Researcher: A tyrosine sits on a loop of the target, a phosphoribosyltransferase from Geminocystaceae, in a site shared with short strands and other polar loops.

The target sequence is: MEKNQEKQLVCGWEEFWGCCETVAQAMINNHQSYTQAIAIVRGGYYLGDYLSRRFQIPLGVIATKSYSESNHQQEELIIGELSWVQKPYGKILLVDDLVDTGITLKAIKNKLIQEYEVEVDTAVIWQKSHAQFQPDYYHSVTPSDCWIIQPFEI

The starting design, a 92-residue minibinder, is: MIKFRDLSPEEQKKVALVAIRKLDEAAGQDLGVEPSDIDIHPDVQDPDRHYALVKGRVLAELLQDEEGYITAIRYVDGKEIEARFKIEDALQ

Here is the predicted structure of the unmutated complex.
């Protein structure tokens, strides 16, 4: 059966950068300060780079891979090694593009806290209405079945 | 008819609280939400869709139809829970 796309949100670059600034302003208004941003690549890179430059803090990256449909036992998440030029300390900003269920974001947050004994806040652009783990910062909520098309996915 | 999008923030929170309470009943939950805890966020595209957030969590997604009914939705452990009510009854 063909995919039924009843809801679609197309985000161009200009709108995307506006969303990034909205997220940044929320952090400023809440008087938050971070020692480093860590982007969950690939989707989190652009927001992470924006915030890194906006707040003049280092940017680290971490990659993940999810296995599904080919694993008869359960879905598995592989979390790659963190790539950094400054060892995480203090309060870290963990960044992705969106939260679907939030399982990946929560798992990486907990890994960073355990490995480096840091505090972690989370930021995304979009939160799905069905999300089980809530980001600390986001631009907007979308319906569960909304297909988000980002400018770097064209 | 009464449109959710035209209500004052206080009235929107009142309707949202009714939605949260009905979803609690449907889900067998009791989240103890007060109106002052509720933030109402509009959908970026659909003017008749709103989200009631409490401490960053979406506790009710509210969709109003042309007959004035609100369909409230919450996801509990990946399962969609629904409740439906007329907006006028929530404002009494």
């Amino acid at each position: 059966m063909e995919k039924n796309q009843e809801k679609q949100l197309v985000c161009g670059w200009e709108e995307f950068w506006g969303c990034c600034e909205t997220v940044a302003q929320a952090m400023i208004n809440n008087h938050q300060s971070y020692t480093q941003a860590i982007a969950i690549v690939r989707g989190g890179y652009y927001l992470g780079d924006y915030l890194s430059r906006r707040f003049q803090i280092p940017l680290g990256v971490i990659a993940t891979k999810s296995y599904s449909e080919s694993n008869h036992q359960q879905e598995e998440l592989i979390i790659g090694e963190l790539s950094w030029v400054q060892k995480p300390y203090g309060k870290i900003l963990l960044v992705d593009d969106l939260v679907d269920t939030g399982i990946t974001l929560k798992a990486i947050k907990n890994k960073l806290i355990q490995e480096y004994e840091v505090e972690v806040d989370t930021a995304v652009i979009w939160q799905k209405s069905h999300a089980q783990f809530q980001p600390d910062y986001y631009h907007s909520v979308t319906p569960s079945d909304c297909w988000i098309i980002q400018p770097f996915e064209i | 008819m009464i449109k959710f999008r035209d209500l004052s923030p206080e009235e929107q929170k009142k309707v949202a609280l009714v939605a949260i309470r009905k979803l609690d009943e449907a889900a067998g939950q009791d989240l103890g939400v007060e109106p002052s805890d509720i933030d109402i966020h509009p959908d970026v595209q659909d003017p008749d869709r709103h989200y009631a957030l409490v401490k960053g969590r979406v506790l009710a997604e509210l969709l109003q139809d042309e007959e004035g009914y609100i369909t409230a939705i919450r996801y509990v452990d990946g399962k969609e829970i629904e409740a439906r009510f007329k907006i006028e009854d929530a404002l009494q």

Modeller: That is the target's Tyr138, and the binder meets the site mainly with its strands. The structures and binding effects here are all computed, so however plausible, none is a measurement. Each variant is compared with the parent sequence, meaning the best design up to that point.

Researcher: The binder's loop residue Gln45 hydrogen-bonds to the backbone of the target's Gln8 and rests against Leu9. Does Q45L leave the target bound more firmly?

Modeller: No, far less firmly, by prediction. The variant has no reliable placement on the target. A leucine side chain cannot hydrogen-bond, so losing the link to the Gln8 backbone is a likely cause.

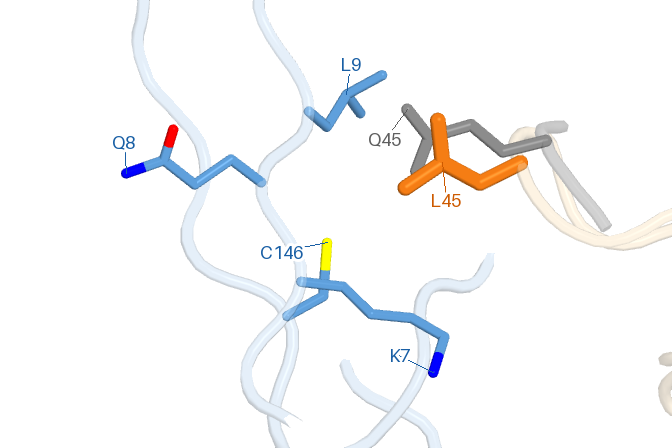
Q45L beside the target's Lys7, Gln8, Leu9 and Cys146, with the old side chain gray, the new one orange and target residues blue. These views use one predicted model apiece and draw its polar contacts as dashes; a bond that most other predictions lack is treated as absent in the text.

Researcher: Leu53, on the binder's second strand, lies against the target's Tyr138 and Val141. With L53A, would the complex be more or less stable?

Modeller: Less stable, the prediction says. Ala53 only grazes Tyr138 and loses Val141, although the binder's His41 gains a hydrogen bond to Tyr138. A lone methyl group is probably too little for this nonpolar patch.

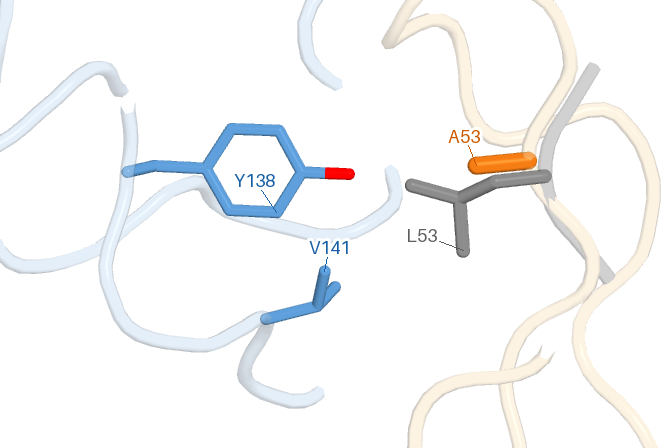
L53A with the target's Tyr138 and Val141.

Researcher: Tyr75, on the binder's fourth strand, covers the target's Ser129, His130 and Ser144. Does Y75L make the binder less sticky?

Modeller: Yes, it is predicted to be much less sticky, and its position on the target becomes uncertain. Leucine presumably cannot replace a broad ring with a polar tip among these polar loop residues.

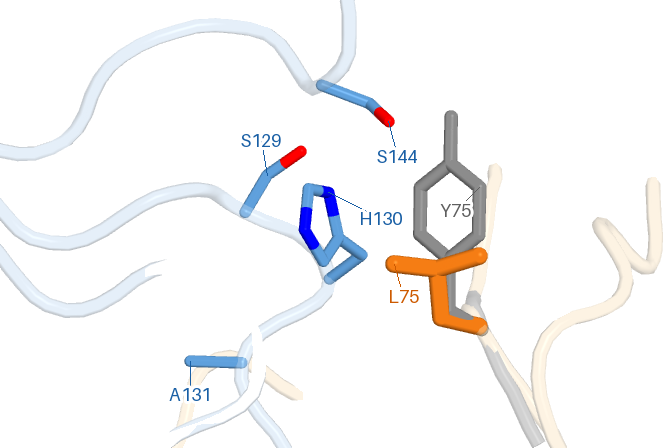
Y75L laid onto the earlier design's pose, with the target's Ser129, His130, Ala131 and Ser144.

Researcher: Glu61, on the binder's third strand, hydrogen-bonds to the target's Ser129. Is the target held more firmly with E61K?

Modeller: No, the computed hold is far weaker, and no dependable arrangement of the complex emerges. Glutamate can accept a hydrogen bond from the serine hydroxyl, whereas lysine's charged tip only donates. That switch, with the reversed charge, may explain the loss.

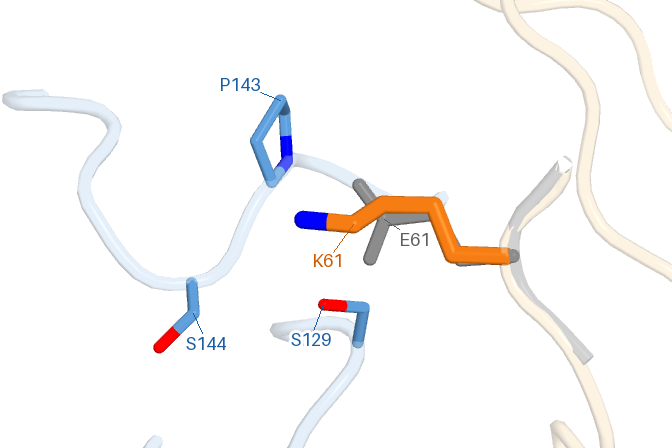
E61K laid onto the earlier design's pose, with the target's Ser129, Pro143 and Ser144.

Researcher: His41, on the binder's first strand, leans on the target's Tyr138. What would H41W do to the stability of the complex?

Modeller: The modelled complex is much less stable, with no trustworthy binding orientation. Tryptophan's double ring may simply be too bulky for the space beside the tyrosine.

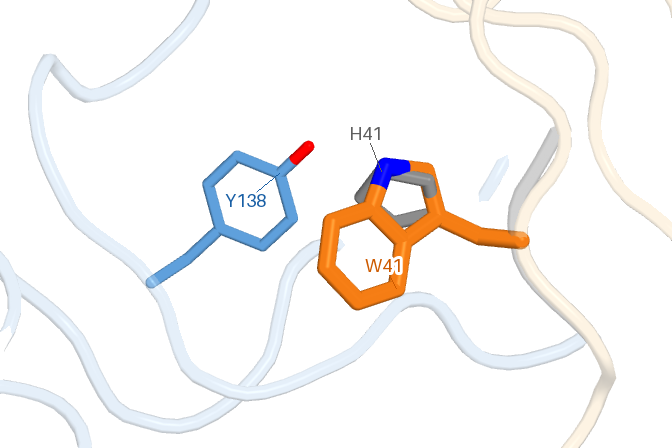
H41W laid onto the earlier design's pose, with the target's Tyr138.

Researcher: Back at the binder's Leu53, which touches Tyr138 and Val141, does L53M cost any stickiness?

Modeller: No, predicted stickiness is about equal. Met53 keeps both contacts, while the binder's Val58 loses touch with the target's Ser129. One sizeable nonpolar side chain seems to stand in for another, and the starting design remains the parent sequence.

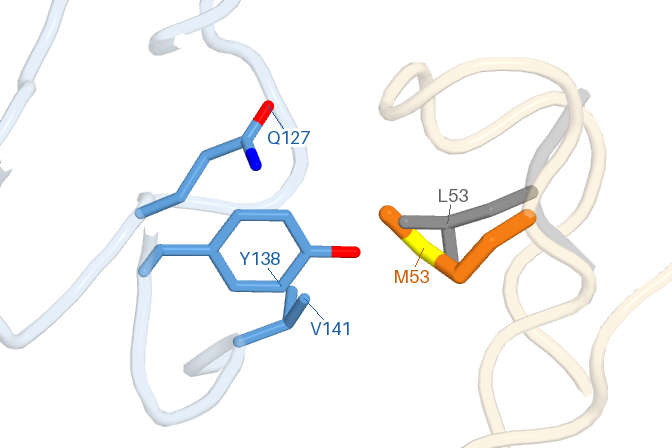
L53M with the target's Gln127, Tyr138 and Val141.

Researcher: Gly56, in a binder loop, just brushes the target's Gln127 and Gln134. Does G56N give a firmer grip?

Modeller: Yes, a firmer one is predicted. Asn56 hydrogen-bonds to the backbone of the target's Pro135 and Asp136, nestles against Gln134 and Tyr138, and bonds to Gln127 through its own backbone. Its short amide appears well matched to the exposed backbone of this target loop, and asparagine tolerates many of the turn shapes that glycine adopts. G56N joins the parent sequence.

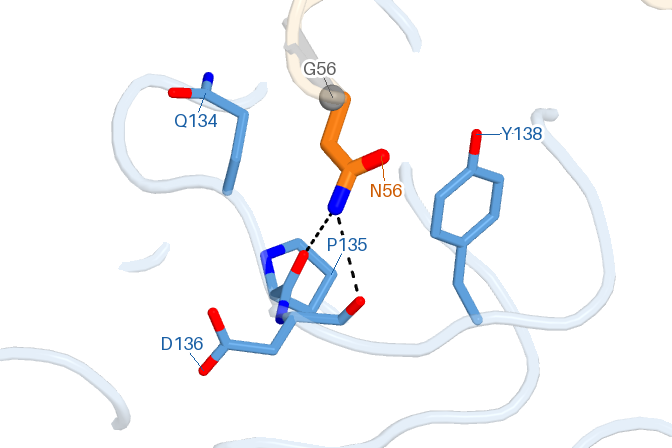
G56N with the target's Gln134, Pro135, Asp136 and Tyr138.

Researcher: The binder's His41 still sits against Tyr138. If H41Q went in, would the complex be more or less stable?

Modeller: More stable, as computed. Gln41 keeps the contact with Tyr138 and adds a hydrogen bond to it. A slim, flexible amide can probably reach a good bonding angle where tryptophan would be crowded. The parent sequence now carries G56N and H41Q.

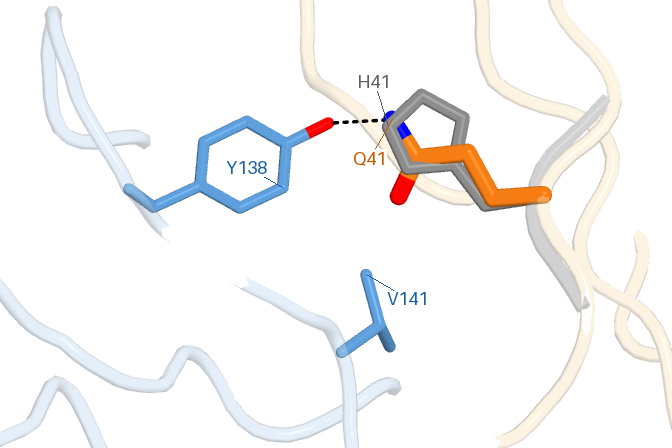
H41Q with the target's Tyr138 and Val141.

Researcher: The binder's Asn56 bonds to Gln127, Pro135 and Asp136 and touches Gln134 and Tyr138. With the reversion N56G, does the binder become less sticky?

Modeller: Yes, less sticky in the prediction. Glycine gives up those hydrogen bonds and only skims Gln127 and Gln134. This suggests that the asparagine still matters with Gln41 present, and it stays.

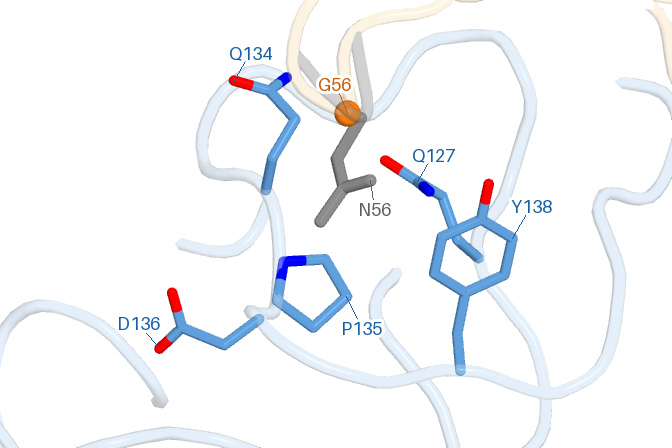
N56G with the target's Gln127, Gln134, Pro135, Asp136 and Tyr138.

Researcher: In the current parent sequence, Leu53 contacts only the target's Val141. Does L53V leave the target more firmly bound?

Modeller: Yes, more firmly, according to the prediction. The contacts don't explain it, since Val53 loses Val141 and makes only a glancing contact with Tyr138. Valine's branched side chain favors strands, so it may steady the binder's sheet in a way that alanine and methionine do not. Those two were judged before Asn56 and Gln41 arrived, however, so the comparison is loose. L53V is carried forward.

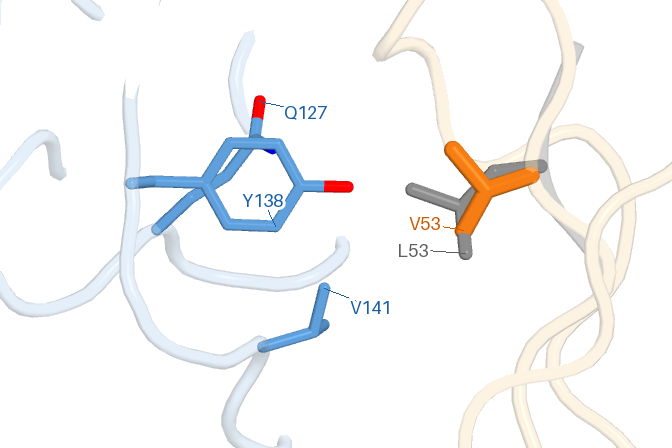
L53V with the target's Gln127, Tyr138 and Val141.

Researcher: The binder's Gln45 still bonds to the Gln8 backbone and touches Leu9. Would Q45F raise or lower the stability of the complex?

Modeller: It lowers the predicted stability. Phe45 spreads over the target's Lys7, Gln8, Leu9, Pro143 and Cys146, and the binder's Asp43 reaches Pro143, but the backbone hydrogen bond is gone and the binder's Val58 leaves Ser129. Leucine and phenylalanine both lack the amide, which suggests that its hydrogen bond is worth more here than added nonpolar surface.

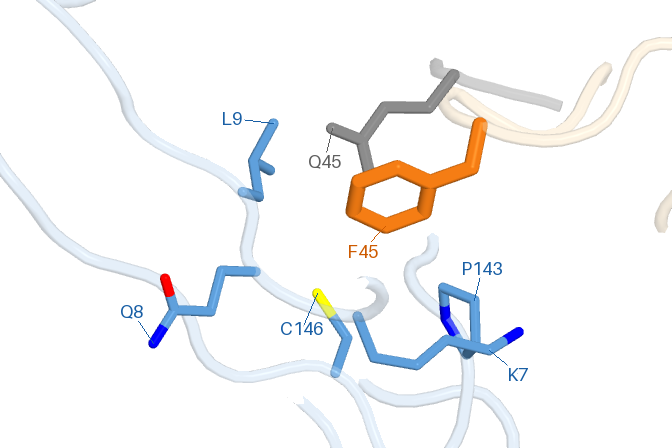
Q45F with the target's Lys7, Gln8, Leu9, Pro143 and Cys146.

Researcher: Lys86, in a binder loop, has no lasting contact with the target. Is the binder less sticky with K86L?

Modeller: No, it is expected to be about equally sticky. Leu86 stays clear of the target too, so the extra nonpolar surface presumably has nothing to meet. The lysine stays.

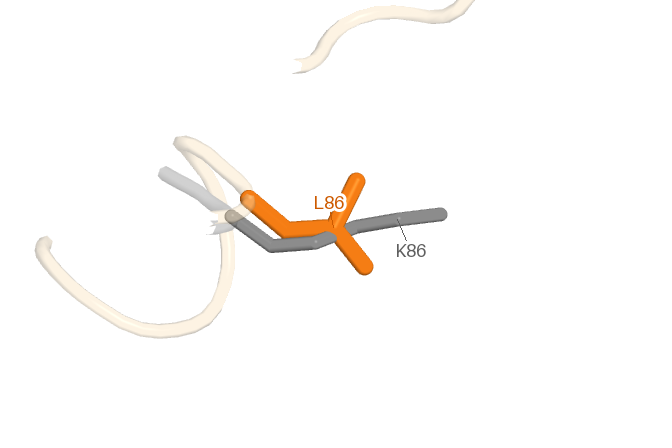
K86L, with no target residue near enough to draw.

Researcher: Returning to the binder's Glu61 and its hydrogen bond to Ser129, does E61N tighten the hold?

Modeller: No, the modelled hold is looser. Asn61 scarcely reaches Ser129, while the binder's Tyr75 trades its packing against Ser144 for a hydrogen bond to it. Asparagine is shorter and uncharged, so taken with the lysine result, the position seems to need an acceptor with glutamate's reach, and perhaps its charge.

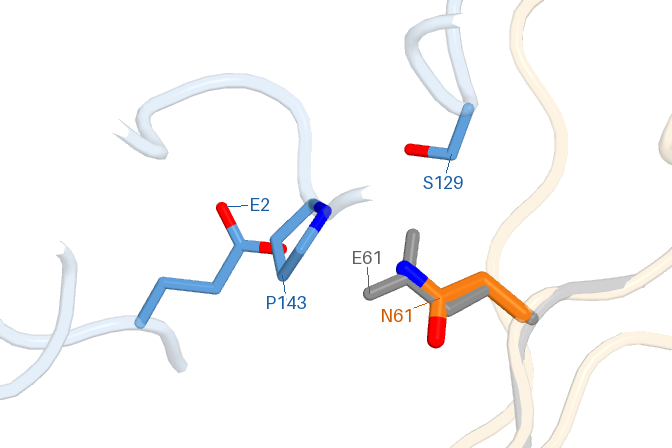
E61N with the target's Glu2, Ser129 and Pro143.

Researcher: Glu80, on the binder's fifth strand, makes no consistent target contact. Would the complex be more or less stable with E80K?

Modeller: About equally stable, by prediction. Lys80 finds no partner either, so the charge reversal is probably too remote to matter. It is not adopted.

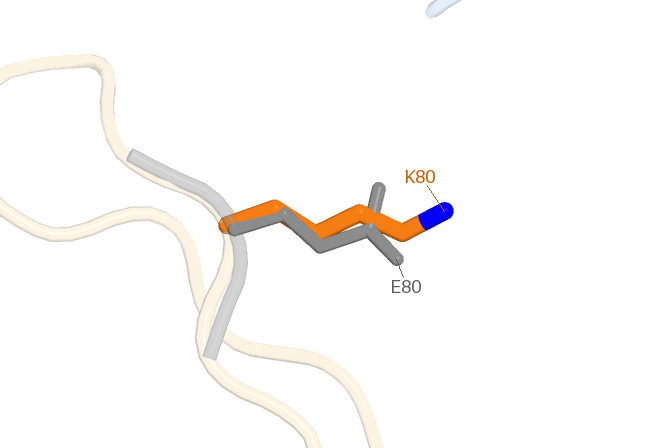
E80K, with no target residue within drawing range.

Researcher: Ile87, in the binder's second helix, also lacks a regular contact with the target. Does I87L reduce stickiness?

Modeller: No, computed stickiness is much the same. Leu87 also stays off the interface, and the exchange of similar side chains likely disturbs little. The parent sequence keeps isoleucine.

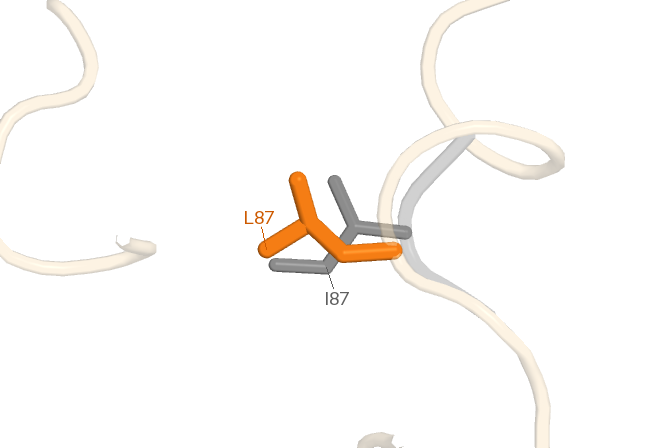
I87L, with no target residue close enough to show.

Researcher: Lys79, on the binder's fifth strand, doesn't engage the target in any sustained way. Is binding firmer with K79E?

Modeller: No, it is predicted to be about as firm. Glu79 gains no contact, and as at position 80, the target appears indifferent to the charge. The parent sequence is unchanged.

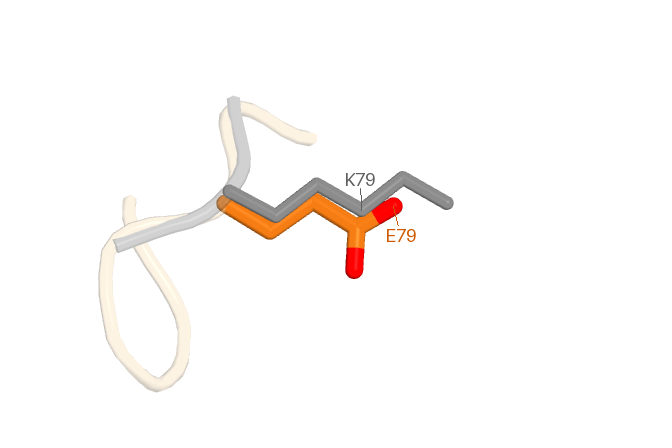
K79E, with no target residue nearby to draw.

Researcher: The binder's Tyr75 still spans Ser129, His130 and Ser144. Would Y75I make the complex more or less stable?

Modeller: Far less stable, in the prediction. Ile75 retains His130 but loses both serines. Since leucine also fares badly, a shorter aliphatic side chain seems unable to bridge these loops, though neither variant separates the role of the ring from that of the hydroxyl.

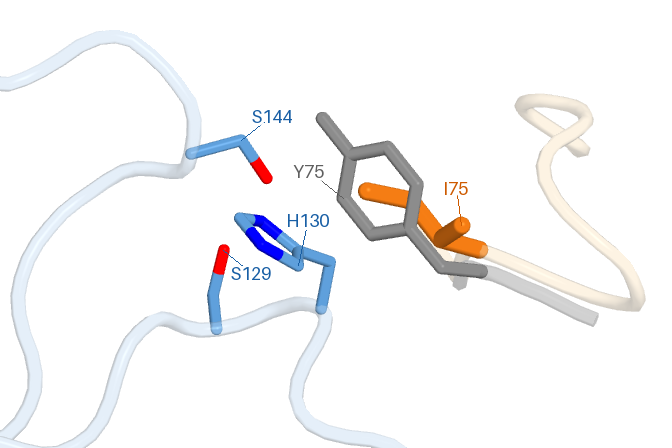
Y75I with the target's Ser129, His130 and Ser144.

Researcher: Which design comes out best overall?

Modeller: The one carrying H41Q, L53V and G56N. It is predicted to bind far better than the starting design, and its modelled interface is a confident one.

Its sequence is: MIKFRDLSPEEQKKVALVAIRKLDEAAGQDLGVEPSDIDIQPDVQDPDRHYAVVKNRVLAELLQDEEGYITAIRYVDGKEIEARFKIEDALQ

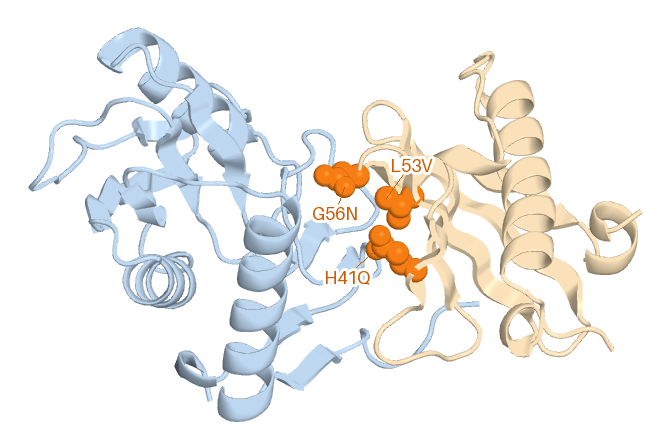
The whole final complex, with the target pale blue, the binder pale orange and the side chains that differ from the start as orange spheres.

Researcher: What does this target want from a binder, then?

Modeller: The predictions favor well-placed hydrogen bonds over added bulk. On the binder, they favor amides at three positions: Asn56 for the backbone of the target's Pro135 and Asp136, Gln41 for Tyr138, and Gln45 for the Gln8 backbone. They also favor Glu61 reaching Ser129, Tyr75 spanning Ser129, His130 and Ser144, and a compact, branched valine at position 53.

The binder's Tyr51 and Val58 lie against the target's Ser129 and Val141, Arg57 against Gln134, and Arg49 against Pro143, close to the like charge of Lys7. No mutation probes these four, so their preferences remain open.

The predictions argue against tryptophan at binder position 41, leucine or phenylalanine at 45, alanine at 53, glycine at 56, lysine or asparagine at 61, and leucine or isoleucine at 75. The mutations away from the interface, at 79, 80, 86 and 87, make little predicted difference.